# Side-chain changes in a minibinder for a thioredoxin family protein

The surface this binder covers is made almost entirely of loops, with exposed hydrophobic side chains lying among charged ones. It belongs to a thioredoxin family protein from an Actinomycetes bacterium, and the binder is a 93-residue minibinder. Nothing here is measured in a lab: all structures and outcomes are computed.

Target sequence: MSTAPGRTVRVEILARRDCPSRDLAISLVDEAIFATGVPARVEMIDVVTEEQARRRRFLGSPSVRVDGRDVDPWADGRTDYSLSTRIYRTERGLAGGPDVGWIGAALVHAAELAAAGGT

Starting binder: DDEEKELLDQLIPILQEIVDVLDEEFKEPYIPTFEQNKEDNTVVVKVLSDKNEVFEIVFSMDNLDLSKEELKEKLEEAIKGGKGEIKLNLPLQ

Predicted structure:
């Protein structure tokens, strides 16, 4: 029933190939999309080498980005790029994936920008 | 993959206890980062503060069989040690 936005929101899940929290990240993204109703395209991106991690500004596995921006509000300013396992500090405690509320907020914000003719 | 997942499941409660202690000692925002050093089979926790201090806590992955009380005592001792990088190797046995 929703009208298509002017531009489809892009969600990226970046992970090491052996990431133990890959399925968790997928589940959190799916949950956030369902809860917000924001149409989004989800892409899985493998990060394989430390050089790739630096070039992609990868803060550890898994990372979730909405329209290229990390959903973790504390990610801005971090430069510790590596193939490390990423532990998130959420309001519910430490977890192997980002808070679903962060993903949801990022999706809604992205949808608002897309509807306004987005940058 | 399964082995790393099991290790992560063991680590998160320990790291949560570390964060709980740090929250009591630091009233400022901080970011714990977690890096595995495969050469030493250790995990390094780094903490940044607005005072340009970095605490570094090192865990051996060979033995994570510490009680909560032992871990809390070691962390409080490291935090009281003050500014800068502090390395603690948790005992293997």
């Amino acid at each position: 029933m929703s009208t298509a936005p002017g531009r489809t929101v892009r969600v990226e899940i970046l992970a090491r190939r052996d990431c133990p929290s890959r399925d968790l990240a997928i589940s959190l993204v799916d949950e956030a999309i369902f809860a917000t109703g924001v149409p989004a395209r989800v892409e899985m991106i493998d990060v394989v080498t430390e050089e790739q991690a630096r070039r992609r500004r990868f803060l550890g596995s898994p990372s979730v980005r909405v329209d290229g921006r990390d959903v973790d509000p504390w990610a801005d300013g971090r430069t510790d790029y590596s193939l490390s396992t990423r532990i998130y500090r959420t309001e519910r405690g430490l977890a192997g994936g980002p808070d679903v509320g962060w993903i949801g907020a990022a999706l809604v914000h992205a949808a608002e920008l897309a509807a306004a003719g987005g940058t | 993959d399964d082995e790393e997942k099991e290790l992560l499941d063991q680590l998160i409660p320990i790291l949560q206890e570390i964060v709980d202690v740090l929250d009591e000692e630091f009233k400022e925002p901080y970011i714990p980062t977690f890096e595995q050093n495969k050469e030493d089979n250790t995990v390094v926790v780094k903490v940044l503060s607005d005072k340009n201090e970095v605490f570094e806590i090192v865990f051996s992955m060979d033995n994570l069989d510490l009680s909560k009380e032992e871990l809390k005592e070691k962390l409080e001792e490291a935090i009281k040690g003050g500014k800068g990088e502090i390395k603690l190797n948790l005992p293997l046995q």

At the start, the binder's first helix runs past target Arg16, Pro20 and Leu94, while its first strand lies near target Ser84 and Ile87. Each step makes one change to the best design so far and is compared with that design.

## Q16I

The predicted affinity of the Q16I variant comes out far behind the starting design. Binder Gln16, in the first helix, rests against target Leu94 and hydrogen-bonds to its backbone. Isoleucine cannot make that bond, and its branched side chain may fit poorly here. The variant has no reliable bound pose, so the cause stays uncertain, and Gln16 is kept.

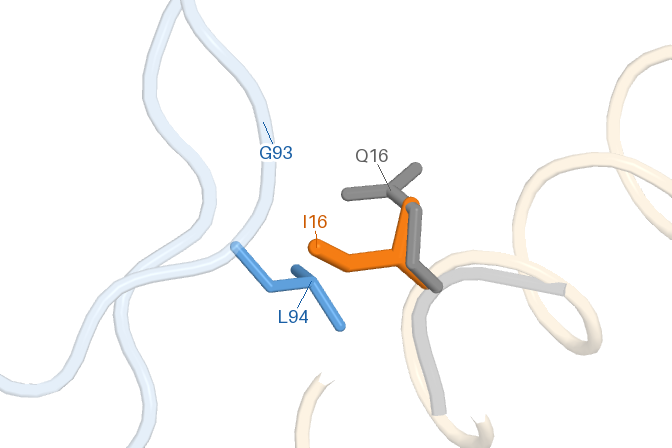
Q16I near target Gly93 and Leu94, with the variant laid onto the earlier pose, the old side chain gray, the new one orange and target residues blue. In every panel, a dashed line is a polar contact in that particular model; the description keeps to bonds found in a majority of the models.

## D23P

The predicted effect of D23P on binding is negative. Binder Asp23, also in the first helix, forms a salt bridge with target Arg89, whereas proline makes no lasting contact. New backbone hydrogen bonds appear elsewhere, but binder Val19 leaves target Leu94. Losing the charge pair and straining the helix could both contribute, so Asp23 stays.

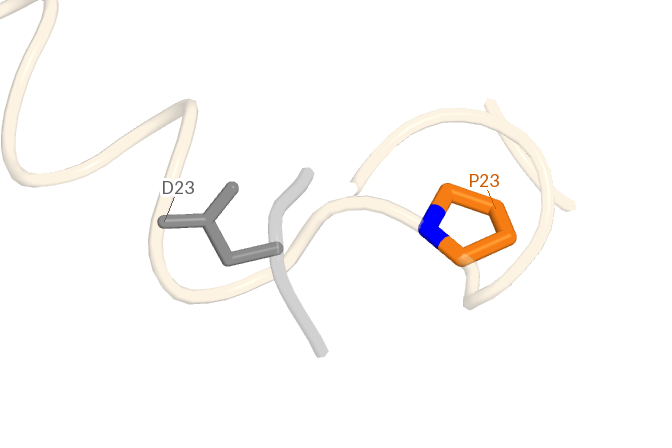
D23P, with the old binder laid onto the new pose and no target residue near enough to draw.

## F34Y

Introduced into the binder, F34Y improves the predicted affinity. Binder Phe34, on the first strand, lies against target Ile87 and Leu94. Tyrosine keeps Ile87, trades Leu94 for Thr85, and forms a backbone-to-backbone hydrogen bond with that threonine.

Nearby, binder Leu15 reaches target Ile87, binder Ile31 shifts from target Arg78 to Arg89, and binder Tyr30 now bonds to Arg89 through its backbone. The new hydroxyl has no identified partner, so the benefit may come from how the strand settles. F34Y is carried forward.

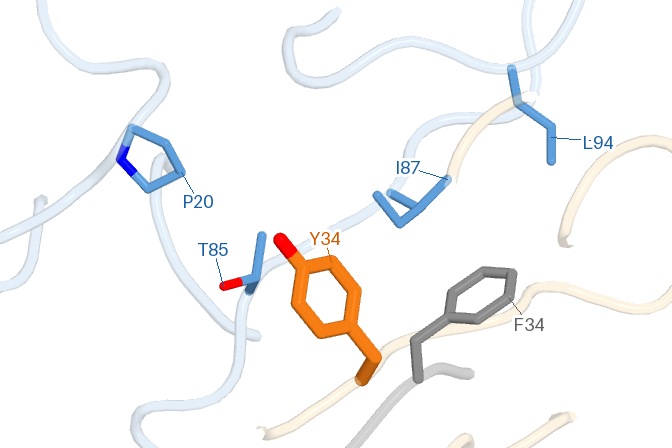
F34Y among target Pro20, Thr85, Ile87 and Leu94.

## Q16D

Following Q16D, the target is expected to be bound less well than by the F34Y design. Aspartate only grazes target Leu94 and loses the hydrogen bond to its backbone, while binder Ile31 comes off target Arg89. With isoleucine also scoring behind it, glutamine seems to offer a useful combination of reach and an uncharged polar tip. It stays.

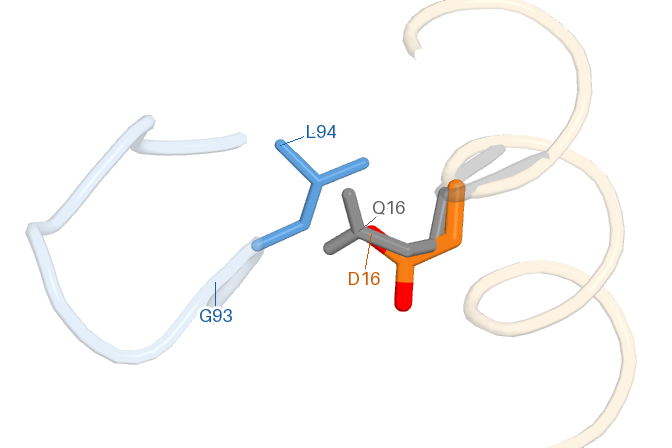
Q16D beside target Gly93 and Leu94.

## I12W

The I12W variant shows a large predicted loss of affinity. Binder Ile12, in the first helix, sits against target Leu94, and tryptophan extends this to Ile87 and Ala95. Touching more of the target is not necessarily a better fit: the big ring may crowd the place where the binder's helix and strand meet these residues. The change is dropped.

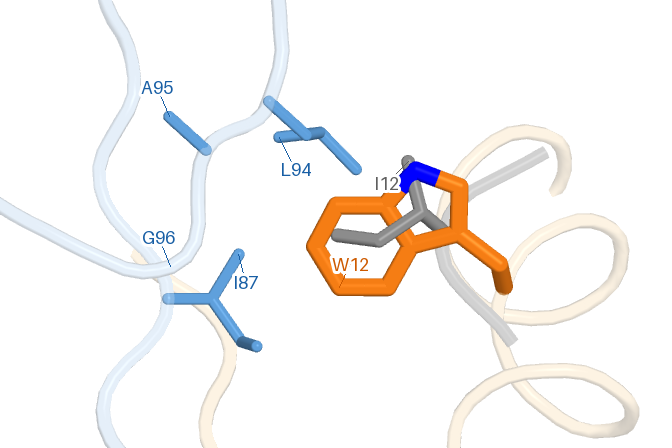
I12W with target Ile87, Leu94, Ala95 and Gly96.

## I12V

Set against the best design so far, I12V comes out even in predicted affinity. Valine is one carbon smaller and only brushes target Leu94. This position apparently tolerates a little empty space much better than extra bulk. With nothing gained, Ile12 remains.

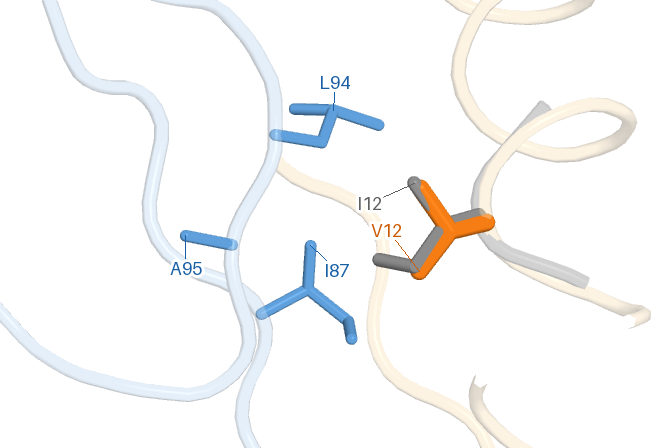
I12V facing target Ile87, Leu94 and Ala95.

## I31V

I31V has a positive effect on predicted binding. Binder Ile31, on the first strand, presses against target Trp74 and Arg89, while valine makes only light contact with those two, Arg78 and Ile87. Next door, binder Pro32 gains a backbone-to-backbone hydrogen bond with target Ile87. The smaller side chain may let the strand come close enough to pair with the target's main chain. I31V joins F34Y in the best design so far.

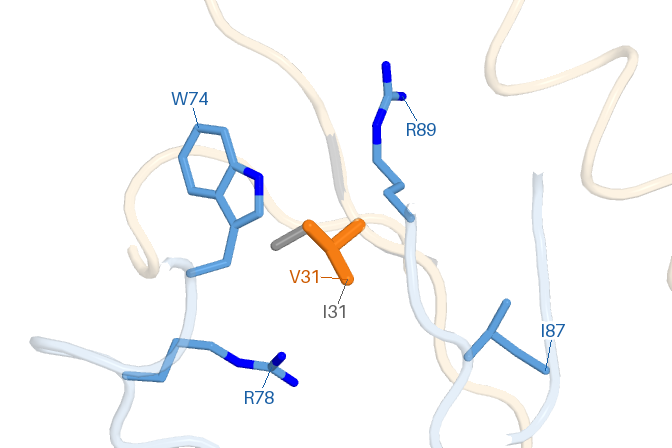
I31V amid target Trp74, Arg78, Ile87 and Arg89.

## D50N

With D50N introduced, the predicted affinity is conserved. Binder Asp50 sits in a loop with no stable target contact, and asparagine just skims target Asp76. Removing a negative charge near another might seem helpful, but the two are probably too loosely associated for it to matter. Asp50 is retained.

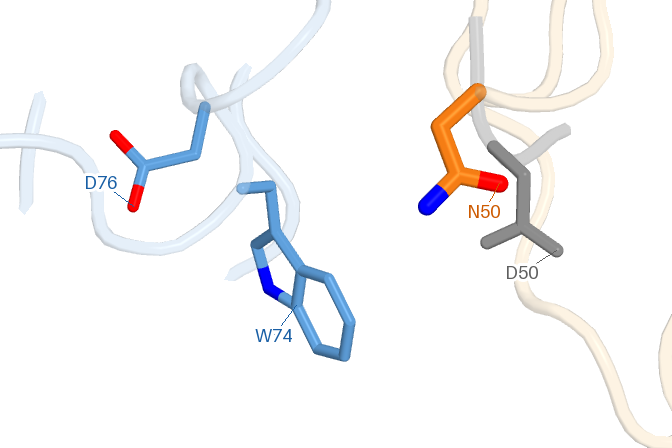
D50N near target Trp74 and Asp76.

## P32L

After P32L, the target is predicted to be bound more weakly than by the best design so far. Like proline, leucine at this first-strand position lies against target Ile87 and keeps the backbone bond to it.

The differences are elsewhere. Binder Gln16 loses both its contact and its hydrogen bond with target Leu94, binder Tyr30 bonds to target Arg89 by its side chain instead of its backbone, and binder Val31 meets target Arg78. Leucine's forked side chain may disturb how the neighboring helix sits. Pro32 stays.

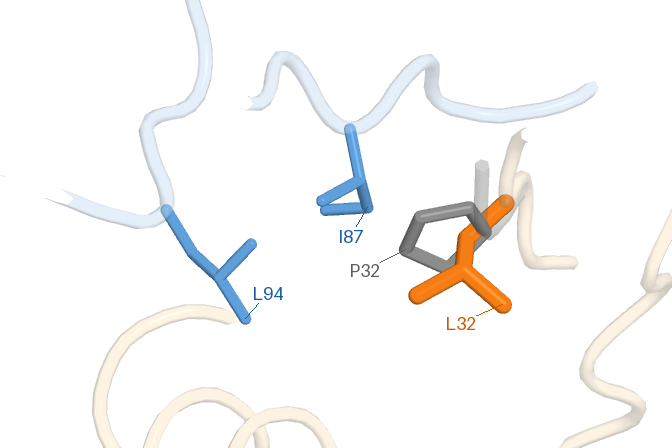
P32L next to target Ile87 and Leu94.

## D50Q

The D50Q variant gives predicted parity. The longer glutamine reaches target Trp74, which aspartate does not, and binder Val31 settles against target Arg89. Neither contact brings a clear benefit, suggesting that this loop position is peripheral. The change is not kept.

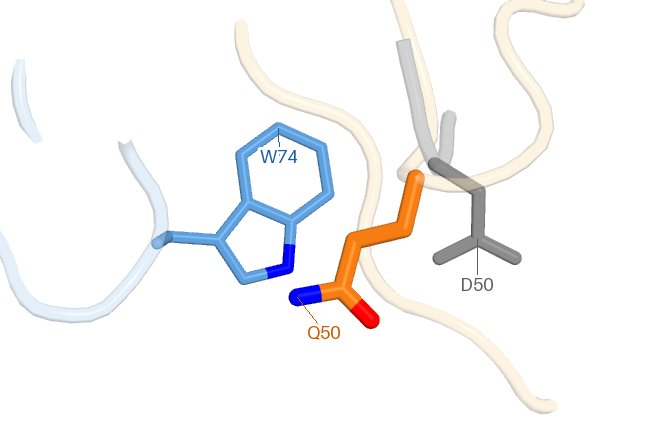
D50Q beside target Trp74.

## P32M

The computed affinity of P32M comes out level with the best design so far. Methionine preserves the backbone bond and side-chain contact with target Ile87 and also reaches Leu94. Binder Ile12 picks up target Ala95, while binder Leu15 loses target Ile87.

Binder Tyr30 and Val31 rearrange as they do with leucine, so those shifts alone are unlikely to explain the P32L result. Here binder Gln16 keeps its contacts, perhaps because flexible, unbranched methionine is easier to accommodate. Pro32 remains.

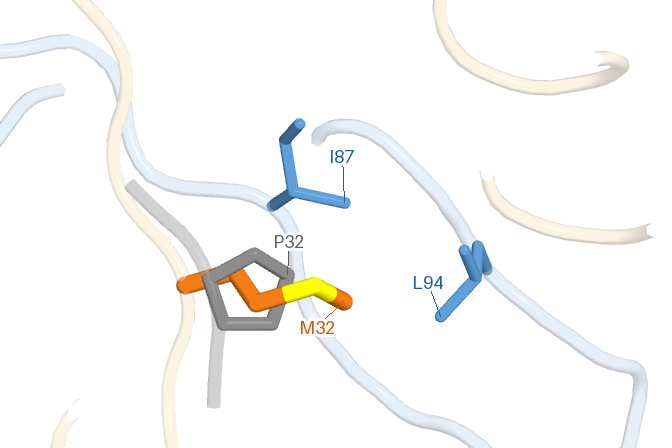
P32M next to target Ile87 and Leu94.

## K51R

The predicted effect of K51R is neutral. Neither lysine nor arginine at this binder loop position holds a contact with the target, and the charge is unchanged. Lys51 stays.

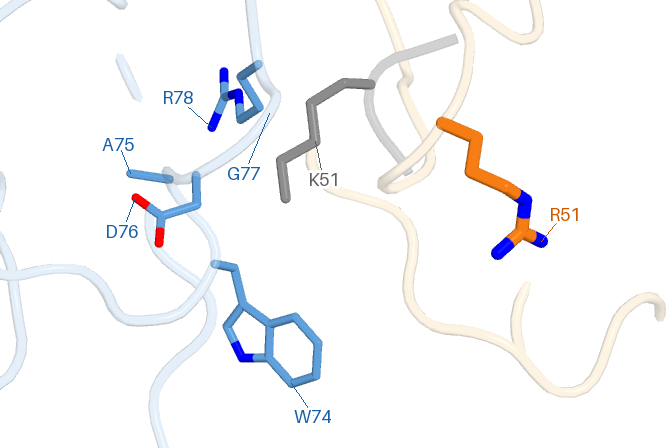
K51R near the target stretch from Trp74 to Arg78.

## Y30E

Introducing Y30E severely compromises the predicted affinity. Binder Tyr30, in the loop before the first strand, bonds to target Arg89 through its backbone. Glutamate could in principle do the same and add a salt bridge, yet no dependable pose emerges. The ring may help shape the loop, or the added charge may be unwelcome, but the contacts cannot settle this. Tyr30 is kept.

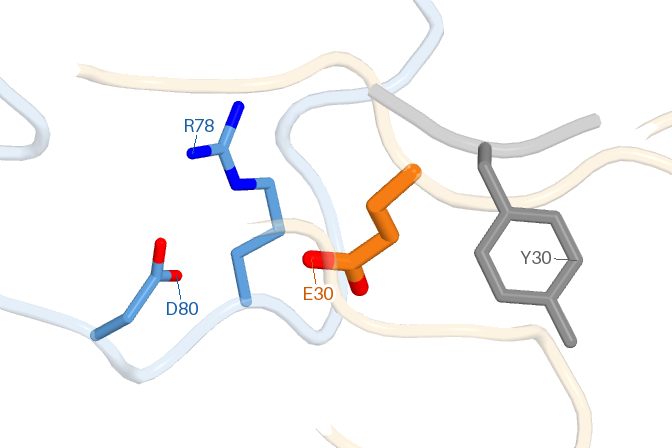
Y30E with target Arg78 and Asp80.

## E4I

Following E4I, the target is expected to be bound far less well. Binder Glu4, early in the first helix, forms a salt bridge with target Arg16 and touches Pro20 and the like-charged Asp18. Isoleucine removes any repulsion from Asp18 but also the bridge, and the variant has no trustworthy pose. The charge pair plausibly anchors this end of the helix, so Glu4 stays.

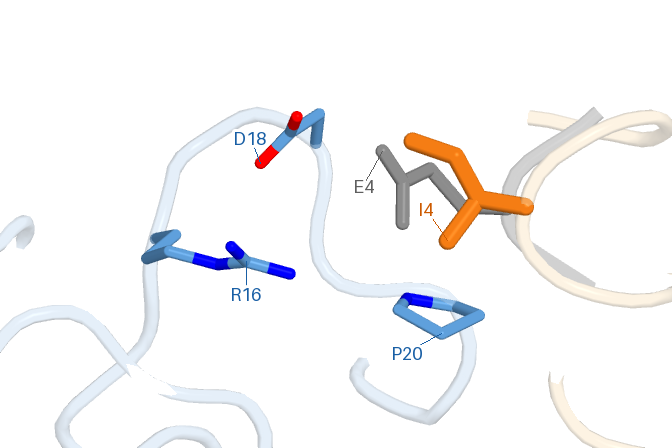
E4I by target Arg16, Asp18 and Pro20.

## L48V

The L48V variant yields a predicted affinity gain. At this position on the binder's second strand, both leucine and valine rest against target Asp80. With valine, binder Asn52 gains hydrogen bonds to the backbone of target Gly77 and Thr79, and binder Val31 rests against target Arg89. Shorter and well suited to strands, valine may let this side of the binder approach more closely.

Meanwhile, binder Val19 leaves target Leu94 and binder Gln16 loses its hydrogen bond there, so that bond alone is unlikely to explain the preference for glutamine. L48V is carried forward.

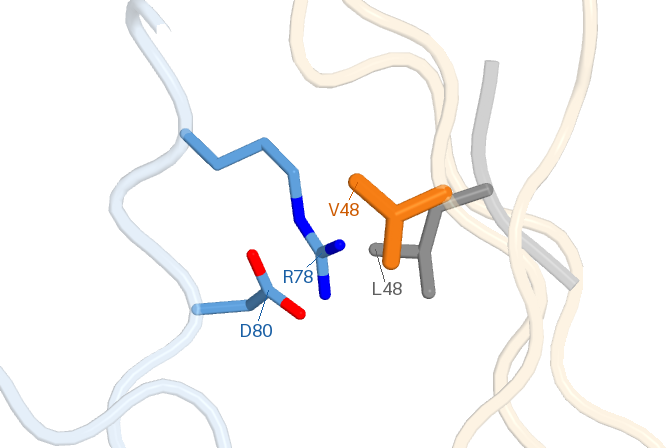
L48V near target Arg78 and Asp80.

## Y30W

Against the best design so far, Y30W comes out even in predicted affinity. Tryptophan preserves the backbone hydrogen bond to target Arg89. Together with the glutamate result, this suggests that a large aromatic side chain suits the position and that the tyrosine hydroxyl is dispensable. Tyr30 remains.

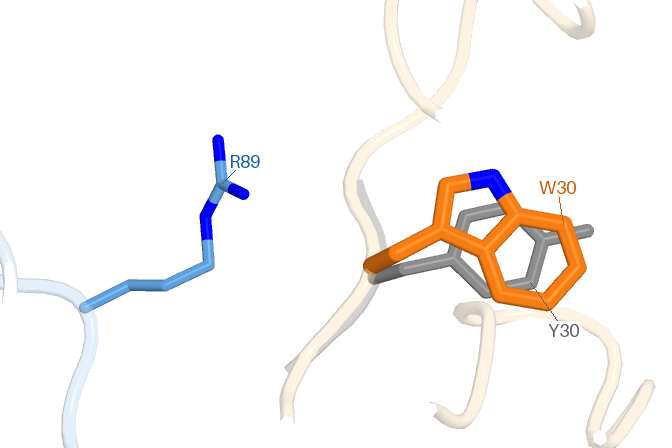
Y30W beside target Arg89.

## The resulting design

The best design overall is I31V+F34Y+L48V. It is predicted to bind far better than the starting design, with a confidently modelled interface.

Final binder: DDEEKELLDQLIPILQEIVDVLDEEFKEPYVPTYEQNKEDNTVVVKVVSDKNEVFEIVFSMDNLDLSKEELKEKLEEAIKGGKGEIKLNLPLQ

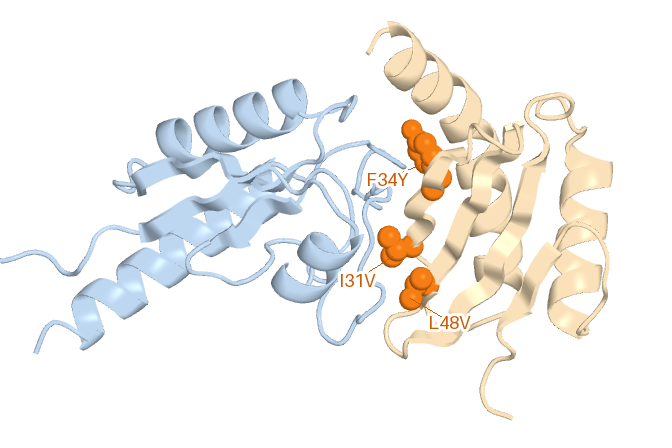
The whole final complex, with the target pale blue, the binder pale orange and the changed side chains as orange spheres.

## What this target wants from a binder

The predictions favor a binder strand that pairs with the backbone of target Thr85 and Ile87, here through Tyr34 and Pro32. Valines at binder positions 31 and 48 do better than their larger counterparts, apparently by making room for hydrogen bonds from Pro32 and Asn52.

On the binder's helix, they favor acidic Glu4 and Asp23 opposite target Arg16 and Arg89, a modest aliphatic side chain at position 12, and Gln16 against target Leu94. Binder position 30 prefers an aromatic ring, position 32 accepts proline or methionine, and the changes tried at 50 and 51 make little difference.

The binder changes they argue against are bulk at 12, isoleucine at 4 or 16, aspartate at 16, proline at 23, glutamate at 30 and leucine at 32.